The target is a DUF1259 domain-containing protein from Bacillales.

Target sequence: MKIPKSLCDRIAKILGGTGMSNDTCSITIQRNLNATILGKPYDTEHEITIESLDKEGNTLNTGEFTLLQTEVQKFIDAVRKEGFIVSALHNHWLFDKPRLMYLHIESVEPPIEFAKKLRRALNVLK

Starting minibinder sequence: RLVPGIPDGVVKLKEPGVVAIFDEEELEDYIKLTAYVFVPNAKDEERLKRVIDEVIRYVRERAKVPEVEVVNIDVDFKDDGYAAIDIEFRVKKQ

Predicted structure:
């Protein structure tokens, strides 16, 4: 089942982001990190996708989080405390300032529960 | 939890194949409790009525609060006979 727009909008509100509902529920959360790549301003954000709502009320939930290098360990701790699977950690850019790190998570669980757990983990940032 | 007795997760209804996802939001004067309900085979109007009645009854029986008011019911028919039903409740803060 596709995620209804009303539910996607509610999840976006819980997370403090903006939702777009098509075949999937895509949510972006802006970060104000004043980052540059090769000296050019670069907008930074978290990206979350919620999809594949099943008959048990569970969704596939995935996220990519833009972190400062100093935030990486505490955000790993926060997402692990909520039971999320950490699937990747890496940089994207060679010449960013400050250094941006990207952490990925995944889970299968009810989408409102996912959103509330993730909001708690996000609260350790900034 | 703002509304004691109402789960944060999925509730499987007695109506076969129907689940409800509950969410609560604290507002200035009340708590907004929303049930996001997913109903297969929703072309059966009597099934929709049974589901709506079941959700309302579930909330009134389980919510450990003095008063729960139904303030909105929105039905959105989806692909292949599914319906997404949003049932909004108002719960007094105490």
């Amino acid at each position: 089942m596709k995620i209804p727009k009303s539910l996607c909008d509610r999840i976006a509100k819980i997370l403090g982001g903006t939702g777009m509902s098509n075949d999937t529920c895509s949510i972006t959360i802006q970060r104000n990190l004043n980052a540059t790549i090769l000296g050019k301003p670069y907008d930074t954000e978290h990206e979350i996708t919620i999809e594949s709502l099943d008959k048990e009320g569970n969704t596939l939930n995935t996220g990519e989080f833009t972190l400062l290098q100093t935030e990486v360990q505490k955000f790993i701790d926060a997402v692990r405390k909520e039971g999320f699977i950490v699937s990747a950690l890496h940089n994207h850019w060679l010449f960013d300032k400050p250094r941006l790190m990207y952490l990925h998570i995944e889970s299968v669980e009810p989408p409102i529960e996912f959103a509330k757990k993730l909001r708690r983990a996000l609260n350790v940032l900034k | 939890r703002l509304v004691p007795g109402i789960p944060d997760g999925v509730v499987k209804l007695k109506e076969p194949g129907v689940v409800a996802i509950f969410d609560e939001e604290e507002l200035e004067d009340y708590i907004k409790l929303t049930a996001y309900v997913f109903v297969p085979n929703a072309k059966d109007e009597e099934r929709l009525k049974r589901v709506i009645d079941e959700v309302i009854r579930y909330v009134r029986e389980r919510a450990k609060v003095p008063e729960v008011e139904v303030v909105n019911i929105d039905v959105d028919f989806k692909d292949d006979g599914y319906a997404a039903i949003d049932i909004e409740f108002r719960v007094k803060k105490q």

All structures and binding outcomes here are computed predictions, and none has been measured in an experiment.

## Round 1: Y36→I

Is the binder worse after Y36→I than the starting design is?

Prediction: Yes, it binds far worse. Binder Y36, on strand 3, rests against target S6, L7 and R10, and with isoleucine there the model finds no reliable bound arrangement. A shorter, branched side chain probably cannot cover the stretch of helix that the ring spans. The starting design remains the current lead.

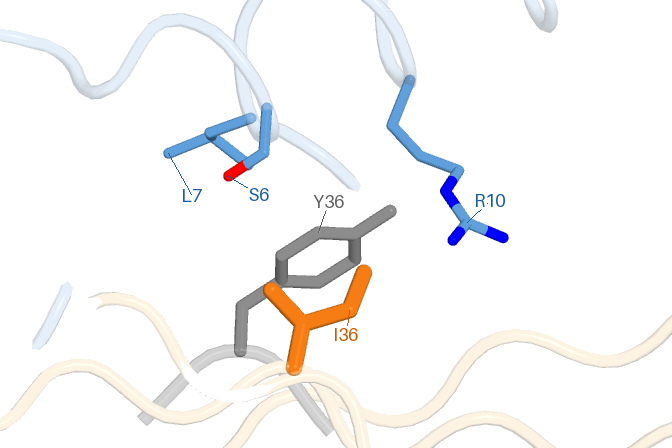
Y36→I beside target S6, L7 and R10, with the old side chain in gray, the new one in orange and target residues in blue. These views use one predicted model apiece and draw its polar contacts as dashes; a bond that most other predictions lack is treated as absent in the text.

## Round 2: V19→E/D23→Y

Does V19→E/D23→Y weaken or strengthen binding to the target?

Prediction: It weakens binding greatly. Both positions lie on binder strand 2. V19 only grazes target K55, E56 and G57, whereas D23 lies against target R10 and I112 and forms salt bridges with R10 and K116. The variant's placement is uncertain. Losing those bridges is a plausible cause, though the effects of the two replacements cannot be separated.

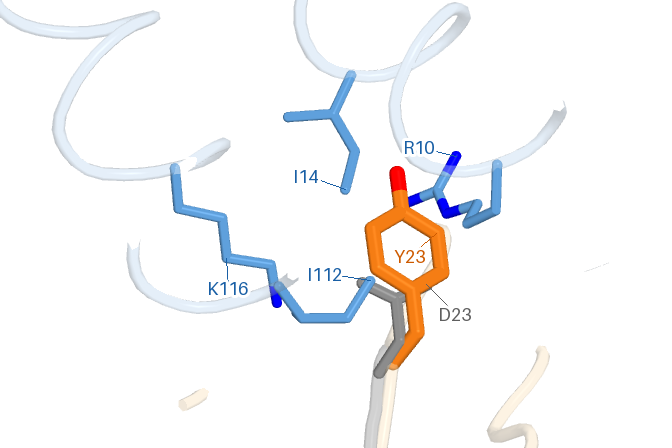
D23→Y overlaid on the lead's pose, with target R10, I14, I112 and K116.

## Round 3: V19→L/E25→W

Is V19→L/E25→W an upgrade?

Prediction: No, it is a steep downgrade. Binder E25, on strand 2, leans on target R10 and pairs its charge with R10 and K13. Tryptophan is bulky and neutral, so it cannot keep that pairing, and no dependable complex emerges. Leucine at position 19 looks milder, but its share of the loss is unknown.

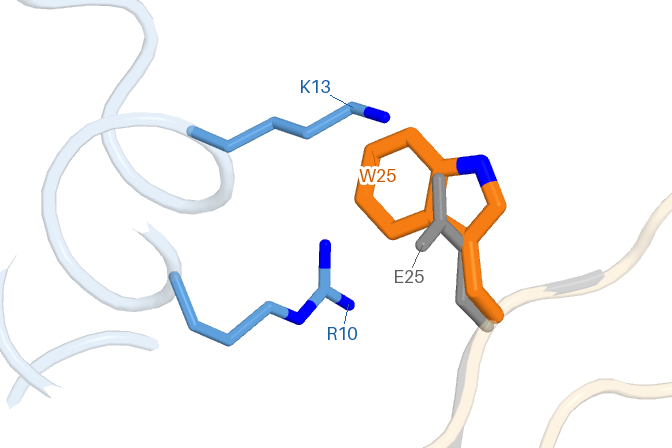
E25→W overlaid on the lead's pose, with target R10 and K13.

## Round 4: Y36→S

Does the Y36→S variant gain or lose affinity compared with the current lead?

Prediction: It loses a great deal of affinity. Serine keeps a hydroxyl but gives up the ring that covers target S6, L7 and R10, and its own contacts cannot be assigned. A hydroxyl so close to the backbone appears to be no substitute for tyrosine's reach and surface.

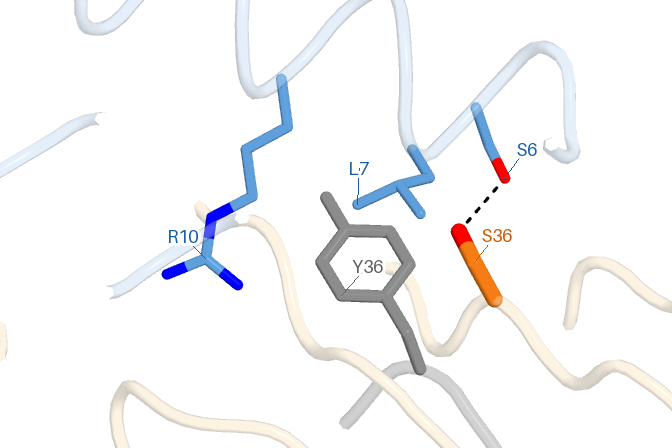
Y36→S beside target S6, L7 and R10.

## Round 5: E25→T

What happens to binding if E25→T is introduced?

Prediction: Binding decreases sharply. Short, uncharged threonine cannot reproduce glutamate's salt bridges to target R10 and K13, and the binder no longer takes a clear position. Since this replacement comes alone, it shows that position 25 matters in its own right, probably through charge and reach.

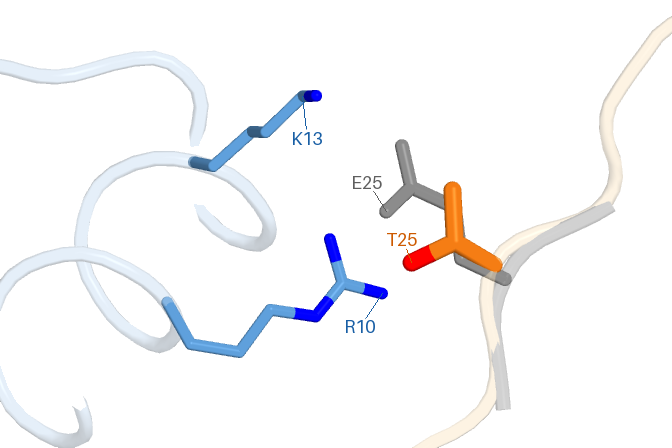
E25→T overlaid on the lead's pose, with target R10 and K13.

## Round 6: Y36→N

Is binding to the target preserved in the Y36→N variant?

Prediction: No, it is much reduced. Asparagine offers a small polar amide where tyrosine lays a broad face on target S6, L7 and R10, and the resulting complex is too uncertain to read. With isoleucine and serine also faring badly, the common thread seems to be the missing ring.

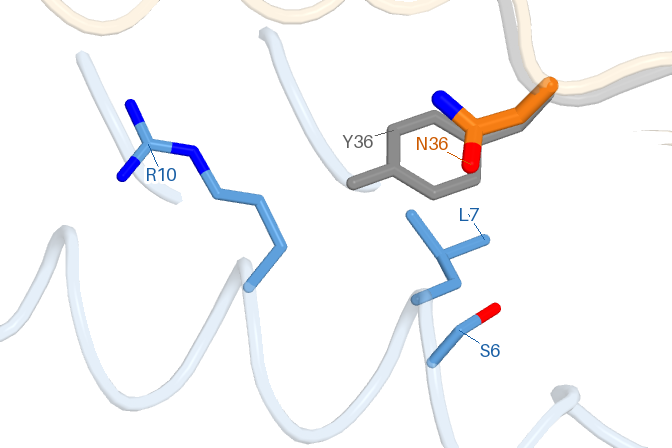
Y36→N overlaid on the lead's pose, with target S6, L7 and R10.

## Round 7: E25→K

Is the binder worse after E25→K than the current lead is?

Prediction: Yes, it binds far worse. Lysine puts a positive charge where glutamate pairs with target R10 and K13, which are themselves positive. Attraction likely turns into repulsion, although there is no trustworthy bound structure in which to check.

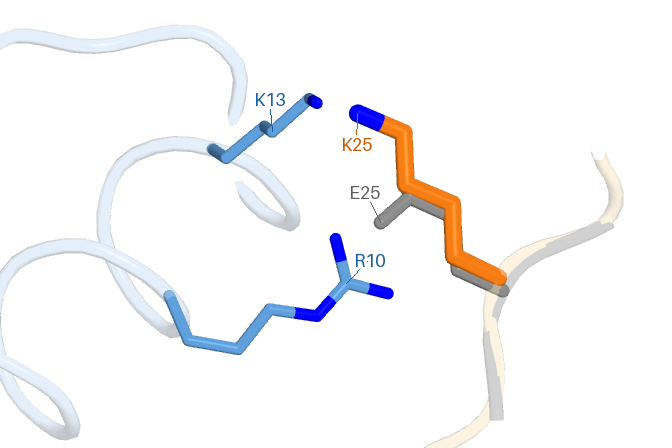
E25→K overlaid on the lead's pose, with target R10 and K13.

## Round 8: D23→E

Does D23→E weaken or strengthen binding?

Prediction: It weakens binding severely. Glutamate keeps the charge that binder D23 presents to target R10 and K116 and adds just one methylene, yet the model cannot seat the variant with any certainty. This suggests that the fit beside target R10 and I112 depends on length, and that a negative charge is not enough.

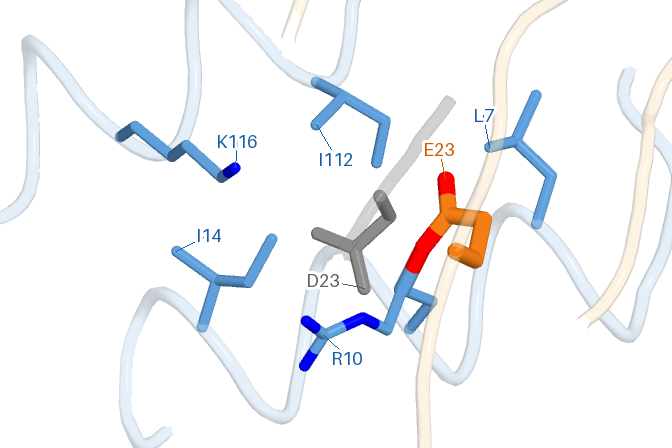
D23→E among target L7, R10, I14, I112 and K116.

## Round 9: E25→D/D86→L

Is E25→D/D86→L an upgrade?

Prediction: No, it is a major downgrade. Aspartate shortens the acid that reaches target R10 and K13. On binder strand 5, leucine removes the polar group with which D86 hydrogen-bonds to target S6. The new contacts are unresolved, and either replacement, or both, could be responsible.

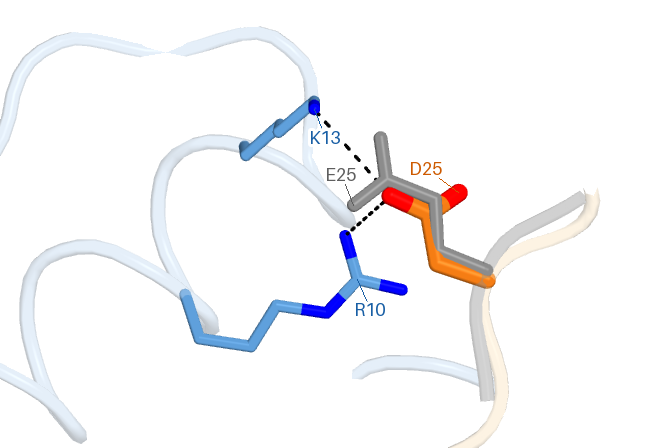
E25→D beside target R10 and K13.

## Round 10: E25→Y

Does the E25→Y variant gain or lose affinity relative to the current lead?

Prediction: It loses affinity heavily. An aromatic ring can stack against arginine or lysine, but no convincing arrangement of that kind appears here. Tyrosine apparently cannot make up for the charge pairing between binder E25 and target R10 and K13.

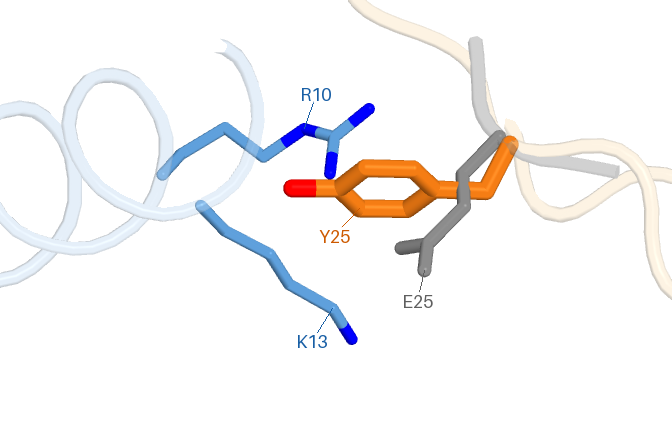
E25→Y overlaid on the lead's pose, with target R10 and K13.

## Round 11: F38→W

What happens to binding with F38→W?

Prediction: Binding drops steeply. Binder F38, on strand 3, nestles against a nonpolar patch made of target M1, P4 and L53. Tryptophan is also aromatic, but it leaves the binding mode in doubt. Its larger, differently shaped ring system may not fit the space that phenylalanine occupies.

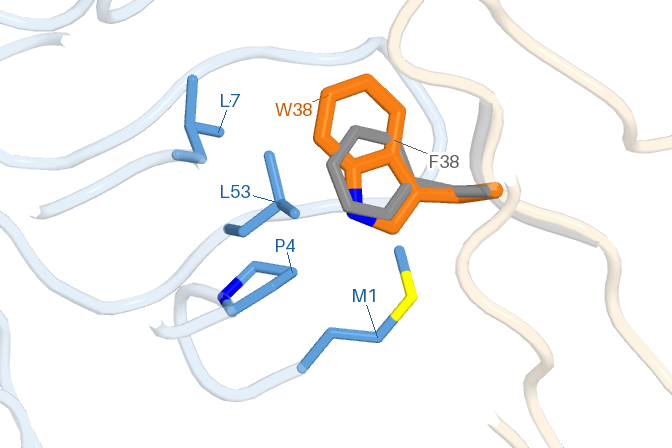
F38→W overlaid on the lead's pose, with target M1, P4, L7 and L53.

## Round 12: Y82→M

Is binding preserved in the Y82→M variant?

Prediction: Yes, it is essentially preserved. Binder Y82, on strand 5, lies against target M1, and methionine keeps that contact. A flexible nonpolar chain seems to serve about as well as a ring here. With no clear gain, the replacement is not carried forward.

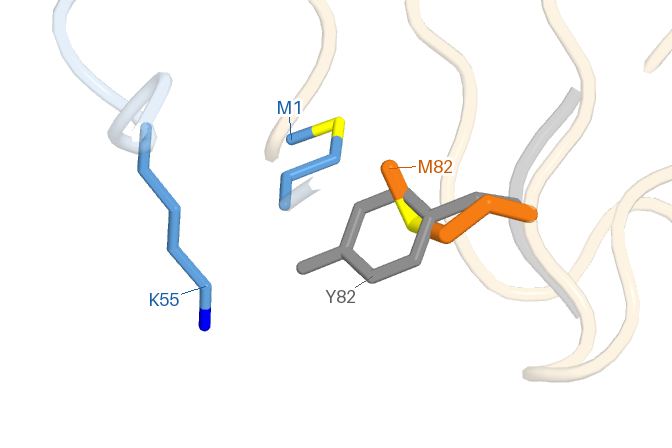
Y82→M with target M1 and K55.

## Round 13: D23→M/F38→L

Is the binder worse after D23→M/F38→L than the current lead is?

Prediction: Yes, it binds much worse. Methionine removes the charge that pairs with target R10 and K116, while leucine offers target M1, P4 and L53 a smaller surface without a flat ring. The model settles on no credible complex, and the loss cannot be pinned on either replacement alone.

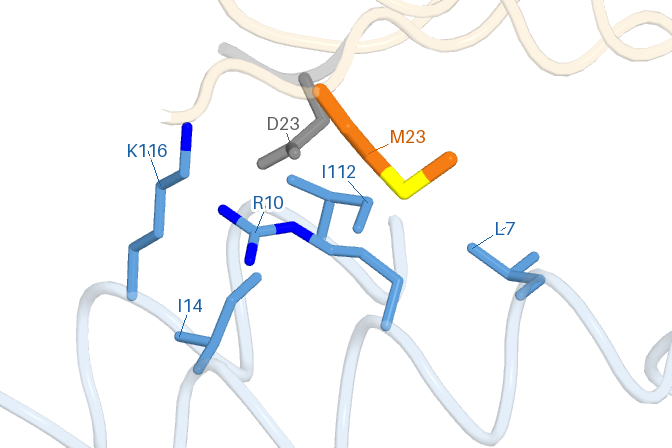
D23→M overlaid on the lead's pose, with target L7, R10, I14, I112 and K116.

## Round 14: F38→S

Does F38→S weaken or strengthen binding?

Prediction: It weakens binding drastically. Small, polar serine probably leaves target M1, P4 and L53 without the cover that phenylalanine provides, though where the variant would sit is unclear. Taken with the tryptophan result, this points to a patch that needs a nonpolar partner of a particular size.

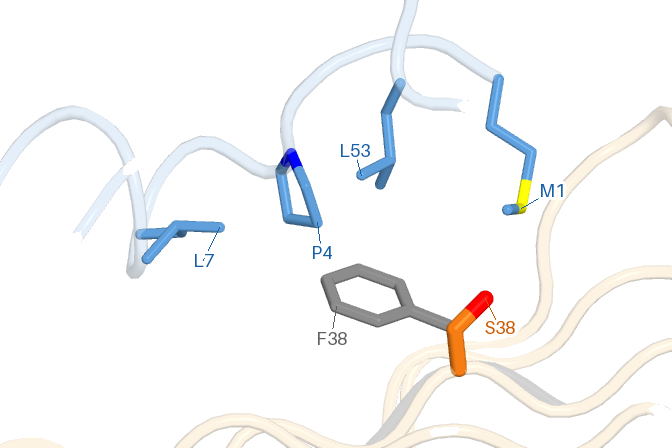
F38→S overlaid on the lead's pose, with target M1, P4, L7 and L53.

## Round 15: P40→E

Is P40→E an upgrade?

Prediction: Yes, it is a large upgrade. Binder P40, on strand 3, has no lasting contact with the target. Glutamate reaches K55 in a target loop, lying along it and forming a salt bridge, and binder V19 now rests against K55 too. The added charge pair plausibly anchors this loop, and removing proline may also suit the strand. This variant becomes the current lead.

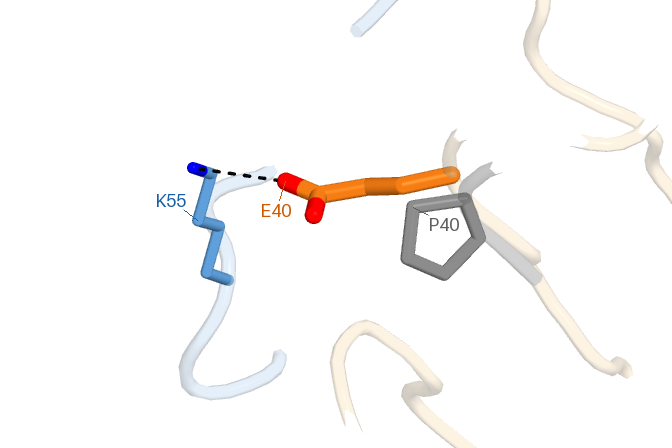
P40→E beside target K55.

## Round 16: V19→I/D86→T

Does the V19→I/D86→T variant gain or lose affinity compared with the current lead?

Prediction: It gains affinity. Binder I19 keeps the contact with target K55, and T86 keeps the hydrogen bond to target S6. The new contacts arise elsewhere: binder D76 meets target P4, and binder F77 meets target K2 and P4. Isoleucine and threonine both suit β-strands, so the sheet may sit a little differently, but neither can be credited alone. Both join E40 in the current lead.

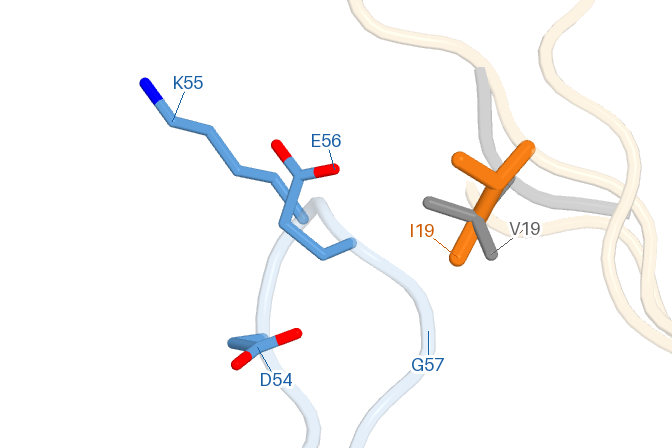
V19→I beside target D54, K55, E56 and G57.

## Round 17: I19→Y

What happens to binding if I19→Y is introduced?

Prediction: Binding decreases greatly. Binder I19 fits against target K55, whereas the tyrosine variant has no well-defined place on the target. The long, rigid ring may crowd a loop that accommodates compact valine or isoleucine. The current lead keeps I19.

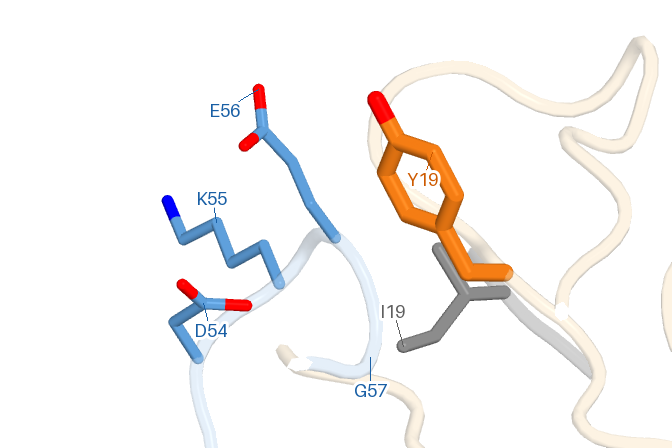
I19→Y beside target D54, K55, E56 and G57.

## Round 18: A84→S

Is binding preserved in the A84→S variant?

Prediction: It is preserved and improved. Binder A84, on strand 5, sits against target P4. Serine only brushes that proline, and binder F77 loses its contacts with target K2 and P4, so the contacts do not explain the gain. S84 is carried forward.

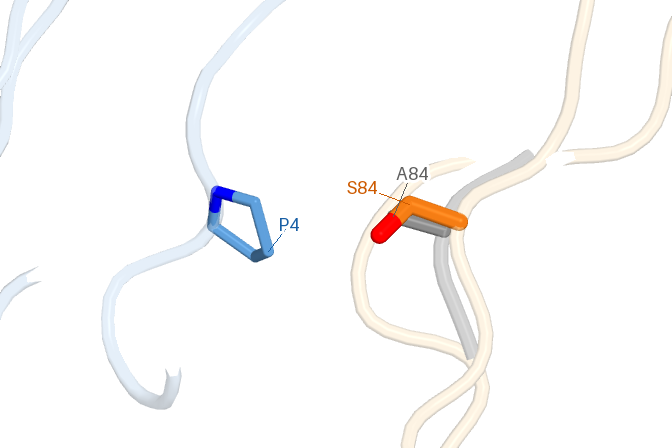
A84→S beside target P4.

## What the predictions favor

The best design overall carries V19→I/P40→E/A84→S/D86→T. It is predicted to bind far better than the starting design, and its interface is modelled with confidence.

Final sequence: RLVPGIPDGVVKLKEPGVIAIFDEEELEDYIKLTAYVFVENAKDEERLKRVIDEVIRYVRERAKVPEVEVVNIDVDFKDDGYASITIEFRVKKQ

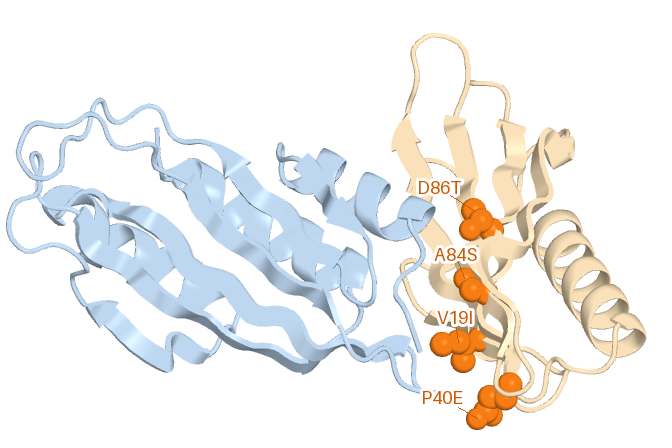
The whole final complex, with the target in pale blue, the binder in pale orange and side chains that differ from the start as orange spheres.

The predictions favor acids facing the target's basic residues: binder D23 for target R10 and K116, binder E25 for target R10 and K13, and binder E40 for target K55. They also favor specific rings, with binder Y36 over target S6, L7 and R10, and binder F38 on target M1, P4 and L53.

Around this core, the favored binder has compact isoleucine at 19, serine at 84, and threonine at 86 to hydrogen-bond with target S6. Position 82 accepts tyrosine or methionine against target M1, and in the final model the tyrosine also hydrogen-bonds to the backbone of target K2. Binder D8 and K12 form salt bridges with target K116 and E56 respectively, while binder V10 lies on target G57 and P110 and binder I21 on target P111, though no round tests these positions.

The predictions argue against neutralizing or reversing the charge of binder E25, lengthening D23, trading Y36 for a smaller side chain, making F38 bulkier or small and polar, and putting a large ring at position 19.